Researcher: This site on KdpE, the KDP operon response regulator, asks a binder to cover exposed tryptophan and methionine side chains while accommodating the charged arginines and lysine beside them.

The target is: MKVLMIEDDAQIVDSVAWAFRMRWPDVEFTSTDSGERGASLAKETRPDLVILDLGLPDIPGFEVLKNIRQFSTMPIIILTARKDEFDIVKALEAGADDYLVKPFRQMELLSRIKALLRRSASPAPESTMSVGELKLSPATGVLHYQNKEIPLTRTEEIIVSKLMQSAGGVVTYTALAEALWNDYYPDCVAALRVYIRQLRQKIEADVDNPKVILNKHGVGYMLANSARPTE

The starting minibinder is: SLRERAFEAFLRAVRRQAELEGDEEAAERFRETLEKIAELLPDEEVFEVLVDIMDGDKYAGSDAPEVQEAKRLLREYLAELRRRR

A model of the two together, with the target as the first chain:
Amino acid sequence: MKVLMIEDDAQIVDSVAWAFRMRWPDVEFTSTDSGERGASLAKETRPDLVILDLGLPDIPGFEVLKNIRQFSTMPIIILTARKDEFDIVKALEAGADDYLVKPFRQMELLSRIKALLRRSASPAPESTMSVGELKLSPATGVLHYQNKEIPLTRTEEIIVSKLMQSAGGVVTYTALAEALWNDYYPDCVAALRVYIRQLRQKIEADVDNPKVILNKHGVGYMLANSARPTE
Amino acid sequence: SLRERAFEAFLRAVRRQAELEGDEEAAERFRETLEKIAELLPDEEVFEVLVDIMDGDKYAGSDAPEVQEAKRLLREYLAELRRRR
């Protein structure tokens, strides 16, 4: 497993590096204090996970995130000094898989990373999943829909997989949170809304009138009758 | 001290597992790593990671006395740390 940390605070980097080394002794942990160097390393070394501080000294962390998303859907967790909901929502909309507010406990970080790297609650299929017009390739994280190839982030892949496994049924907020984080968090509904909007922007012809991913208000989300493409 | 007993119980569990895997140097690498992380982080954070390791794939289903003792002492010390707050 290769982890790249893009963070200019050496004390934070040291603490995280040693916690990773203890929890996953075989991990290859690399770090840089530069956003530009971090974007280059992500492209050159293709890490399995990126830990990205938004507050970098050379370029905004949002630019690093945007650069990485031009070539990869690799897992990215952001670190932020702000509890400002606007900045968190912006990072998630730009394609971050999760976030963590500084200061944080090491197990908070490690738990979120475990969840991002873990398969969904049911065994991940080794072959392509198909439900109606949706085909998910777990080896590549690519969703096929109506002759489009739609690359998914790790978080988006987990959500789509869960929805596809329950085709025709409602997947509750709790069930989605368990699939993403193996637990339920107080803010999970707000984060789920952001992820669903990002998925809709990738999948739906009209995000404001979804035909594939539907709300069950107050309960969760479901796939539409896409498992029965003839109406 | 409960702290020292918990650390040593953890290292005994790791040593037993390393022997089963044929990697007898793994326990000493863990000791070195543990000593370094304990310099950088508060005990509560260190022991949270140790508990998570014992609940992980290699140890979760183990009946080994070393592993069971480590799980018990680690949780006991972590609970004590949280009561002090």
């Amino acid at each position: 497993m290769k982890v790249l940390m893009i963070e200019d605070d050496a004390q934070i980097v040291d603490s995280v590096a040693w916690a990773f080394r203890m929890r996953w002794p075989d991990v290859e942990f690399t770090s840089t204090d530069s956003g530009e160097r971090g974007a280059s390393l992500a492209k050159e070394t293709r890490p399995d996970l990126v830990i990205l501080d938004l507050g970098l000294p050379d370029i905004p962390g949002f630019e690093v995130l945007k650069n990485i998303r031009q070539f990869s859907t690799m897992p990215i967790i952001i670190l932020t000094a702000r509890k400002d909901e606007f900045d968190i929502v912006k990072a998630l909309e730009a394609g971050a898989d999760d976030y963590l507010v500084k200061p944080f406990r090491q197990m908070e970080l490690l738990s979120r990373i475990k969840a991002l790297l873990r398969r969904s609650a049911s065994p991940a299929p080794e072959s392509t999943m198909s439900v109606g017009e949706l085909k998910l390739s777990p080896a590549t994280g690519v969703l096929h829909y109506q002759n489009k190839e739609i690359p998914l982030t790790r978080t988006e892949e987990i959500i789509v997989s869960k929805l596809m496994q329950s085709a025709g049924g409602v997947v509750t907020y709790t069930a989605l949170a368990e699939a993403l984080w193996n637990d339920y968090y107080p803010d999970c509904v707000a984060a789920l809304r952001v992820y669903i909007r990002q998925l809709r922007q990738k999948i739906e012809a009209d995000v404001d009138n979804p035909k594939v991913i539907l709300n069950k208000h107050g309960v969760g989300y479901m796939l539409a009758n896409s498992a029965r493409p003839t109406e | 001290s409960l702290r020292e007993r918990a650390f040593e119980a953890f290292l005994r569990a790791v040593r037993r597992q390393a022997e089963l895997e044929g990697d007898e140097e793994a326990a000493e690498r863990f000791r070195e790593t543990l000593e370094k992380i304990a310099e950088l982080l508060p005990d509560e954070e260190v022991f949270e990671v140790l508990v998570d390791i014992m609940d992980g794939d290699k140890y979760a289903g183990s009946d080994a006395p070393e592993v069971q003792e480590a799980k018990r002492l680690l949780r006991e010390y972590l609970a004590e740390l949280r009561r002090r707050r």

How do they meet?

Modeller: The binder's second helix lies across target W18 and M22. Its third helix reaches target M107 and offers acidic side chains to target R23, R105 and K114. All structures and effects here come from a structural model, so they are plausible predictions that no measurement has confirmed.

Researcher: With the starting design as the reference, what does I37V do?

Modeller: Its predicted effect is strongly positive. In the second helix, isoleucine touches target W18, A19 and M22, whereas valine leaves A19 and keeps the others. Binder D52 also gains packing against target K114. Removing a methyl group may let the helix settle more comfortably. This mutant becomes the reference.

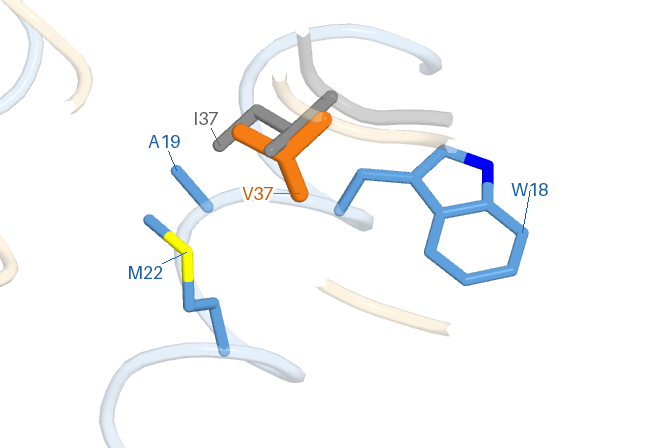
I37V beside target W18, A19 and M22, with the old side chain gray, the new one orange and target residues blue. Dashes in these pictures mark polar contacts in a single prediction; some don't hold up in repeat predictions, and the text doesn't count them.

Researcher: What about P42S, in the following loop?

Modeller: The predicted effect is strongly negative. Neither residue contacts the target steadily, yet binder E44 loses its salt bridge to target R105. Proline's rigidity may help position the third helix.

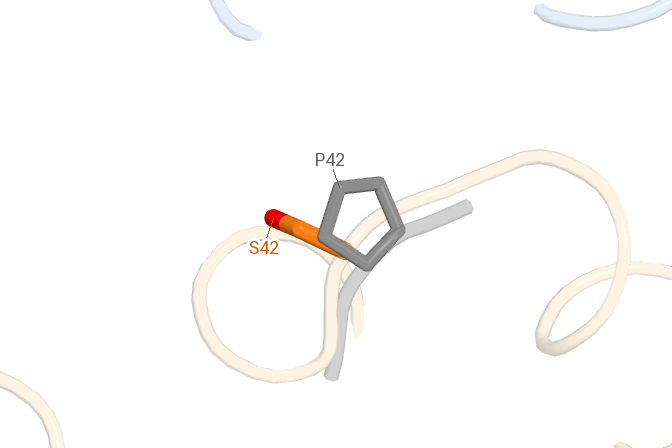
P42S, with no target residue near enough to draw.

Researcher: And D52L, in the third helix?

Modeller: Strongly negative in the prediction. Aspartate forms salt bridges with target R23 and K114, which leucine cannot do, and the mutant has no reliable placement. This spot probably needs the negative charge.

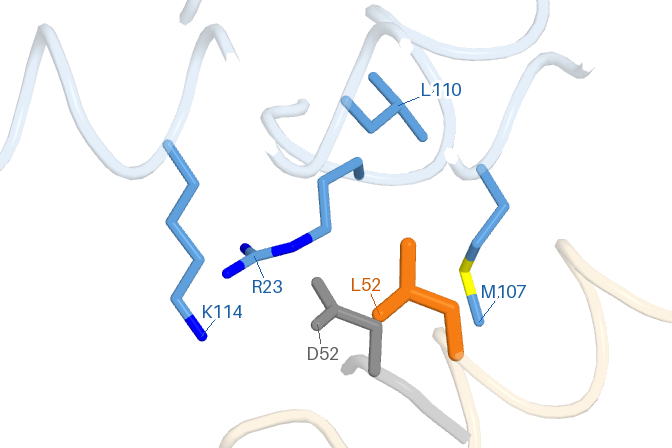
D52L with target R23, M107, L110 and K114.

Researcher: How does F30M+E44N+V49Y fare?

Modeller: It has a large negative predicted effect. In the reference, F30 rests on target M22 and P25, E44 pairs with target R105, and V49 nestles among target M22, R23, M107 and L110. The mutant's arrangement is uncertain. Tyrosine may crowd that patch and asparagine removes a charge, but neither change is isolated.

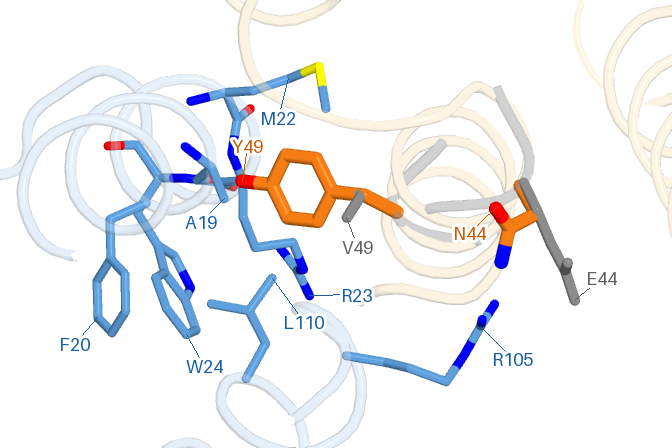
V49Y and E44N overlaid on the reference pose, near target M22, R23, R105 and L110.

Researcher: What follows from F30H+L41A+E48D?

Modeller: A strongly negative effect is predicted. Histidine keeps target P25 but loses M22, alanine gives up the loop's contact with target Q106, and aspartate loses the salt bridge to target R105. Binder E44's salt bridge and E45's backbone hydrogen bond to the target also disappear. Shorter side chains may leave this edge poorly supported.

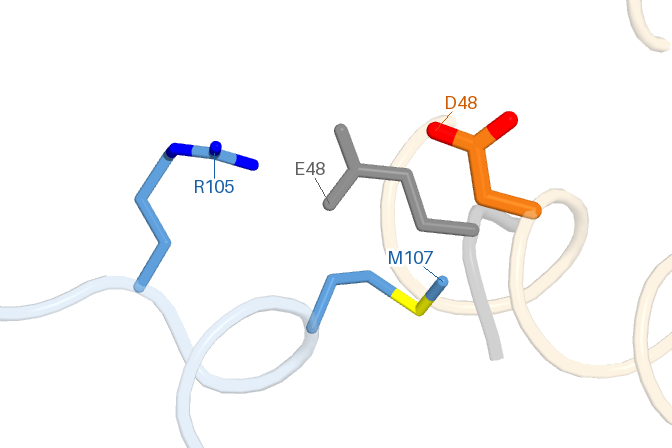
E48D with target R105 and M107.

Researcher: And L34A+L41M+I53Y?

Modeller: The effect is predicted to be strongly negative. Beforehand, L34 only grazes target M22, L41 meets target Q106, and I53 lies against target M22 and R23. Tyrosine could be too bulky there, but without a dependable model of the mutant complex, the cause stays open.

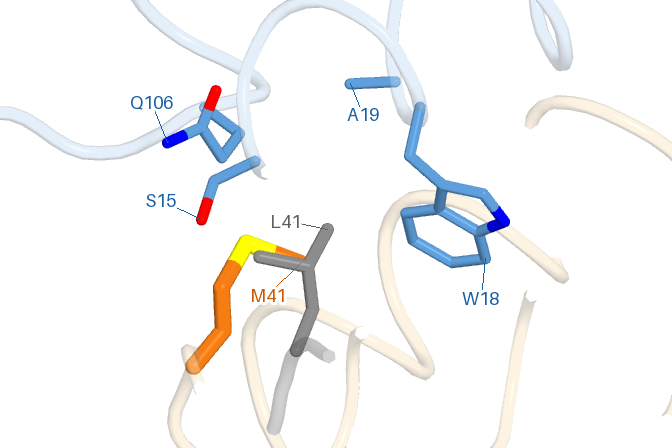
L41M with target S15, W18, A19 and Q106.

Researcher: What does E44K+E45D+R85A do?

Modeller: Its predicted effect is negative, and large. Alanine removes a positive charge near target R105, but lysine adds one where E44 makes a salt bridge to that arginine. Aspartate shortens the side chain of E45, whose hydrogen bond reaches the backbone of target Q106. Repulsion and lost reach are plausible causes, though the mutant cannot be placed with confidence.

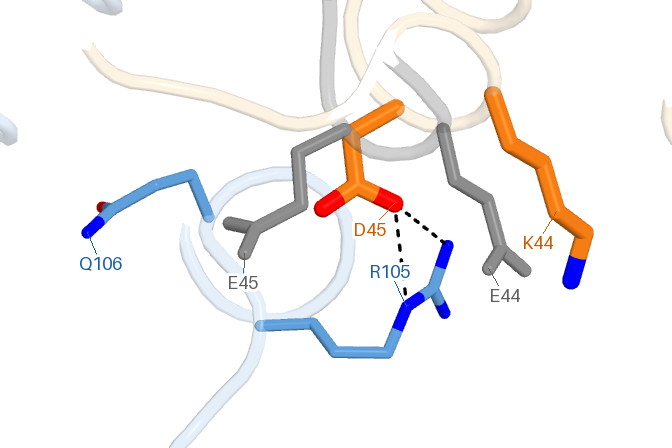
E45D and E44K with target R105 and Q106.

Researcher: How about L40F+E45N+L50Y?

Modeller: Here the predicted effect is negative. Position 40 moves from target W18 to Q11 and S15, while tyrosine meets W18 in place of leucine's faint contact with target M22. Asparagine still hydrogen-bonds to target Q106. Binder L41 and V46 gain target W18, but binder K36 loses it and V37 loses target M22. The rearranged packing apparently fits less well.

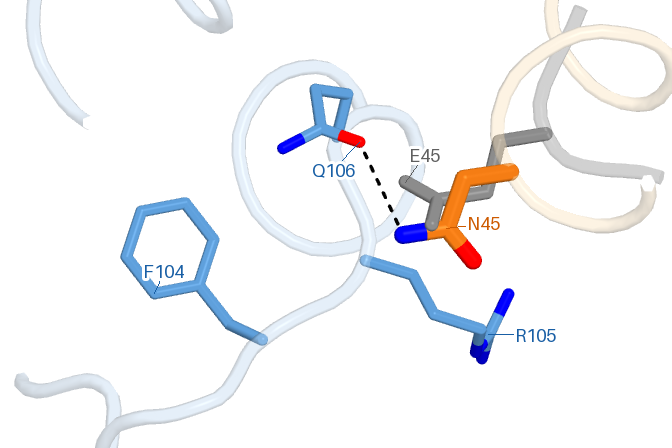
E45N with target F104, R105 and Q106.

Researcher: What happens with T33W, in the second helix?

Modeller: The prediction is a strongly negative effect. Threonine touches target W18, R21 and M22, and tryptophan trades M22 for P25. Binder V49 also loses target R23. The large ring may keep the helices from seating closely.

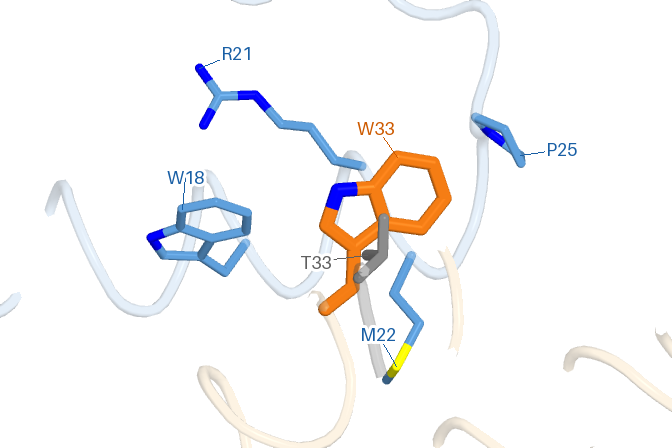
T33W with target W18, R21, M22 and P25.

Researcher: And V14S+L40R+L41F?

Modeller: Strongly negative, by prediction. Arginine keeps position 40 on target W18 and adds a salt bridge to target D14, while position 41 shifts from target Q106 to S15. Position 14, in the binder's first helix, has no steady target contact either way, so serine might weaken the fold. A new salt bridge does not guarantee a better design.

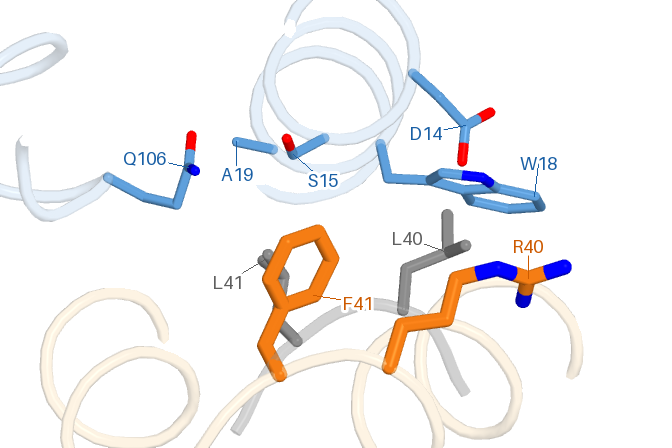
L41F and L40R with target D14, S15, W18 and Q106.

Researcher: What about T33R+V37I+D57E?

Modeller: A large negative effect is expected, and no trustworthy pose emerges. The mutant restores the less favored isoleucine at 37 and puts arginine where threonine touches target R21, possibly causing repulsion. Binder D57 has no steady target contact in the reference.

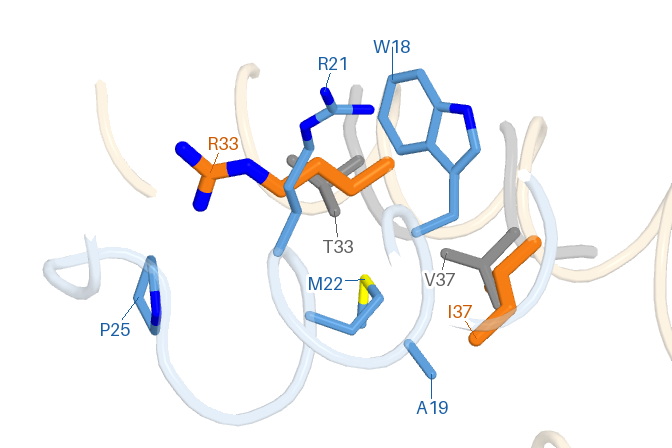
T33R and V37I with target W18, A19, R21 and M22.

Researcher: How does L34F+E45T+G56Y compare?

Modeller: The computed effect is strongly negative. Binder L34 and G56 just brush target M22 and R23, respectively, and may lack room for rings. Threonine may be too short to replace E45's hydrogen bond to the backbone of target Q106. Both are guesses, since the mutant's placement is unresolved.

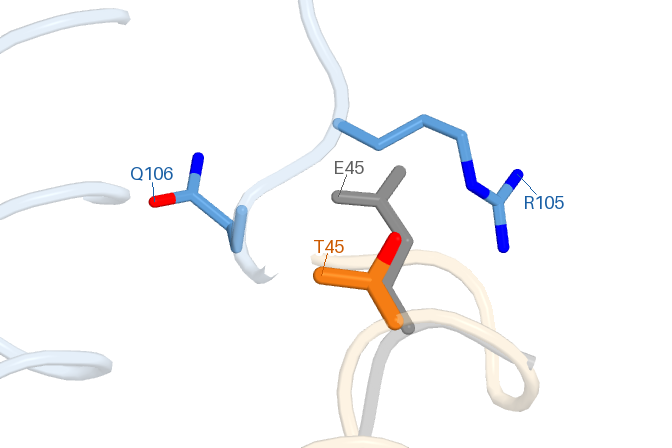
E45T overlaid on the reference pose, with target R105 and Q106.

Researcher: And L40R+L50M+D52E?

Modeller: This combination is strongly negative in predicted effect. It alters L40 on target W18, L50 at the fringe of target M22, and D52 between target R23 and K114. Glutamate keeps the charge, but its extra length may spoil the salt bridges. With simultaneous mutations and no reliable pose, none can be singled out.

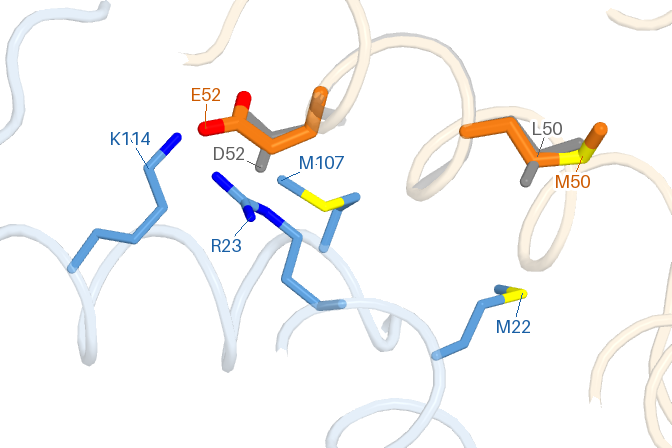
D52E and L50M overlaid on the reference pose, with target M22, R23, M107 and K114.

Researcher: What does I53L do?

Modeller: It has a negative predicted effect. This third-helix position keeps target R23 but loses M22, although binder L34 gains packing there. The two side chains are the same size, so the position of the branch probably matters.

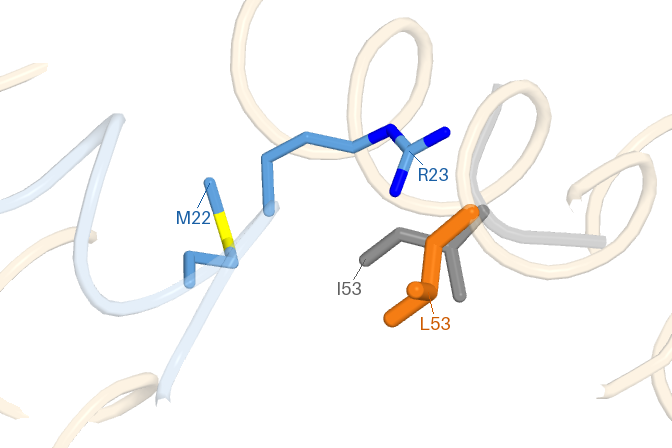
I53L with target M22 and R23.

Researcher: How about F30A+L40V+V49L?

Modeller: The predicted effect is positive. Alanine loses target P25 and only skims M22, but binder F10 and L34 now rest against that methionine. Valine keeps target W18 and adds S15. Leucine exchanges target L110 for A19 while retaining M22, R23 and M107. The new packing may outweigh what binder E48 and D52 lose against target M107 and K114, though no single mutation can take the credit. All three are carried forward.

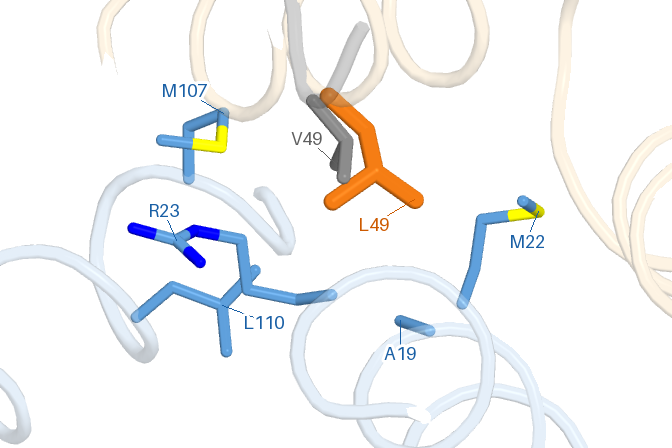
V49L with target A19, M22, R23, M107 and L110.

Researcher: Which design ranks highest overall?

Modeller: The one carrying F30A+I37V+L40V+V49L, whose predicted effect relative to the start is strongly positive, with a confidently modelled interface.

Its sequence is: SLRERAFEAFLRAVRRQAELEGDEEAAERARETLEKVAEVLPDEEVFELLVDIMDGDKYAGSDAPEVQEAKRLLREYLAELRRRR

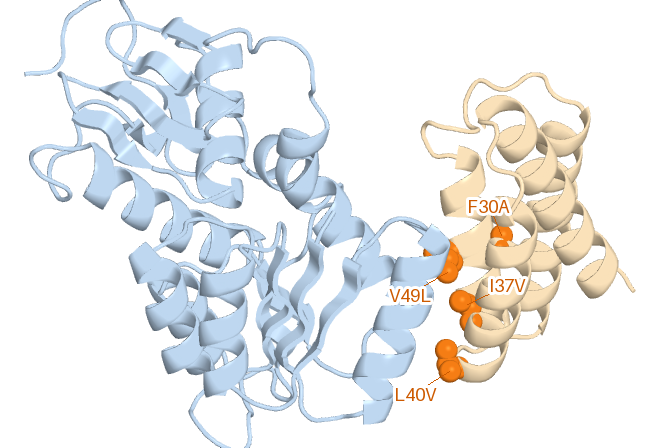
The final complex, with the target pale blue, the binder pale orange and side chains that differ from the start as orange spheres.

Researcher: So what does this target want from a binder?

Modeller: The predictions favor compact, mostly nonpolar side chains over target W18 and M22: threonine at 33, valines at 37 and 40, leucine at 49 and isoleucine at 53, supported by binder F10 and L34. Around that patch they favor acids with the appropriate reach: D52 for target R23 and K114, E48 for target R105, and E45 for the backbone of target Q106. In the binder's loop, they favor keeping L41 and P42.

Single mutations argue against tryptophan at 33, isoleucine at 37, serine at 42 and leucine at 52 or 53. Less directly, the combinations caution against adding aromatic rings around the nonpolar patch, and against shortening or reversing the charge of the acids facing target R105.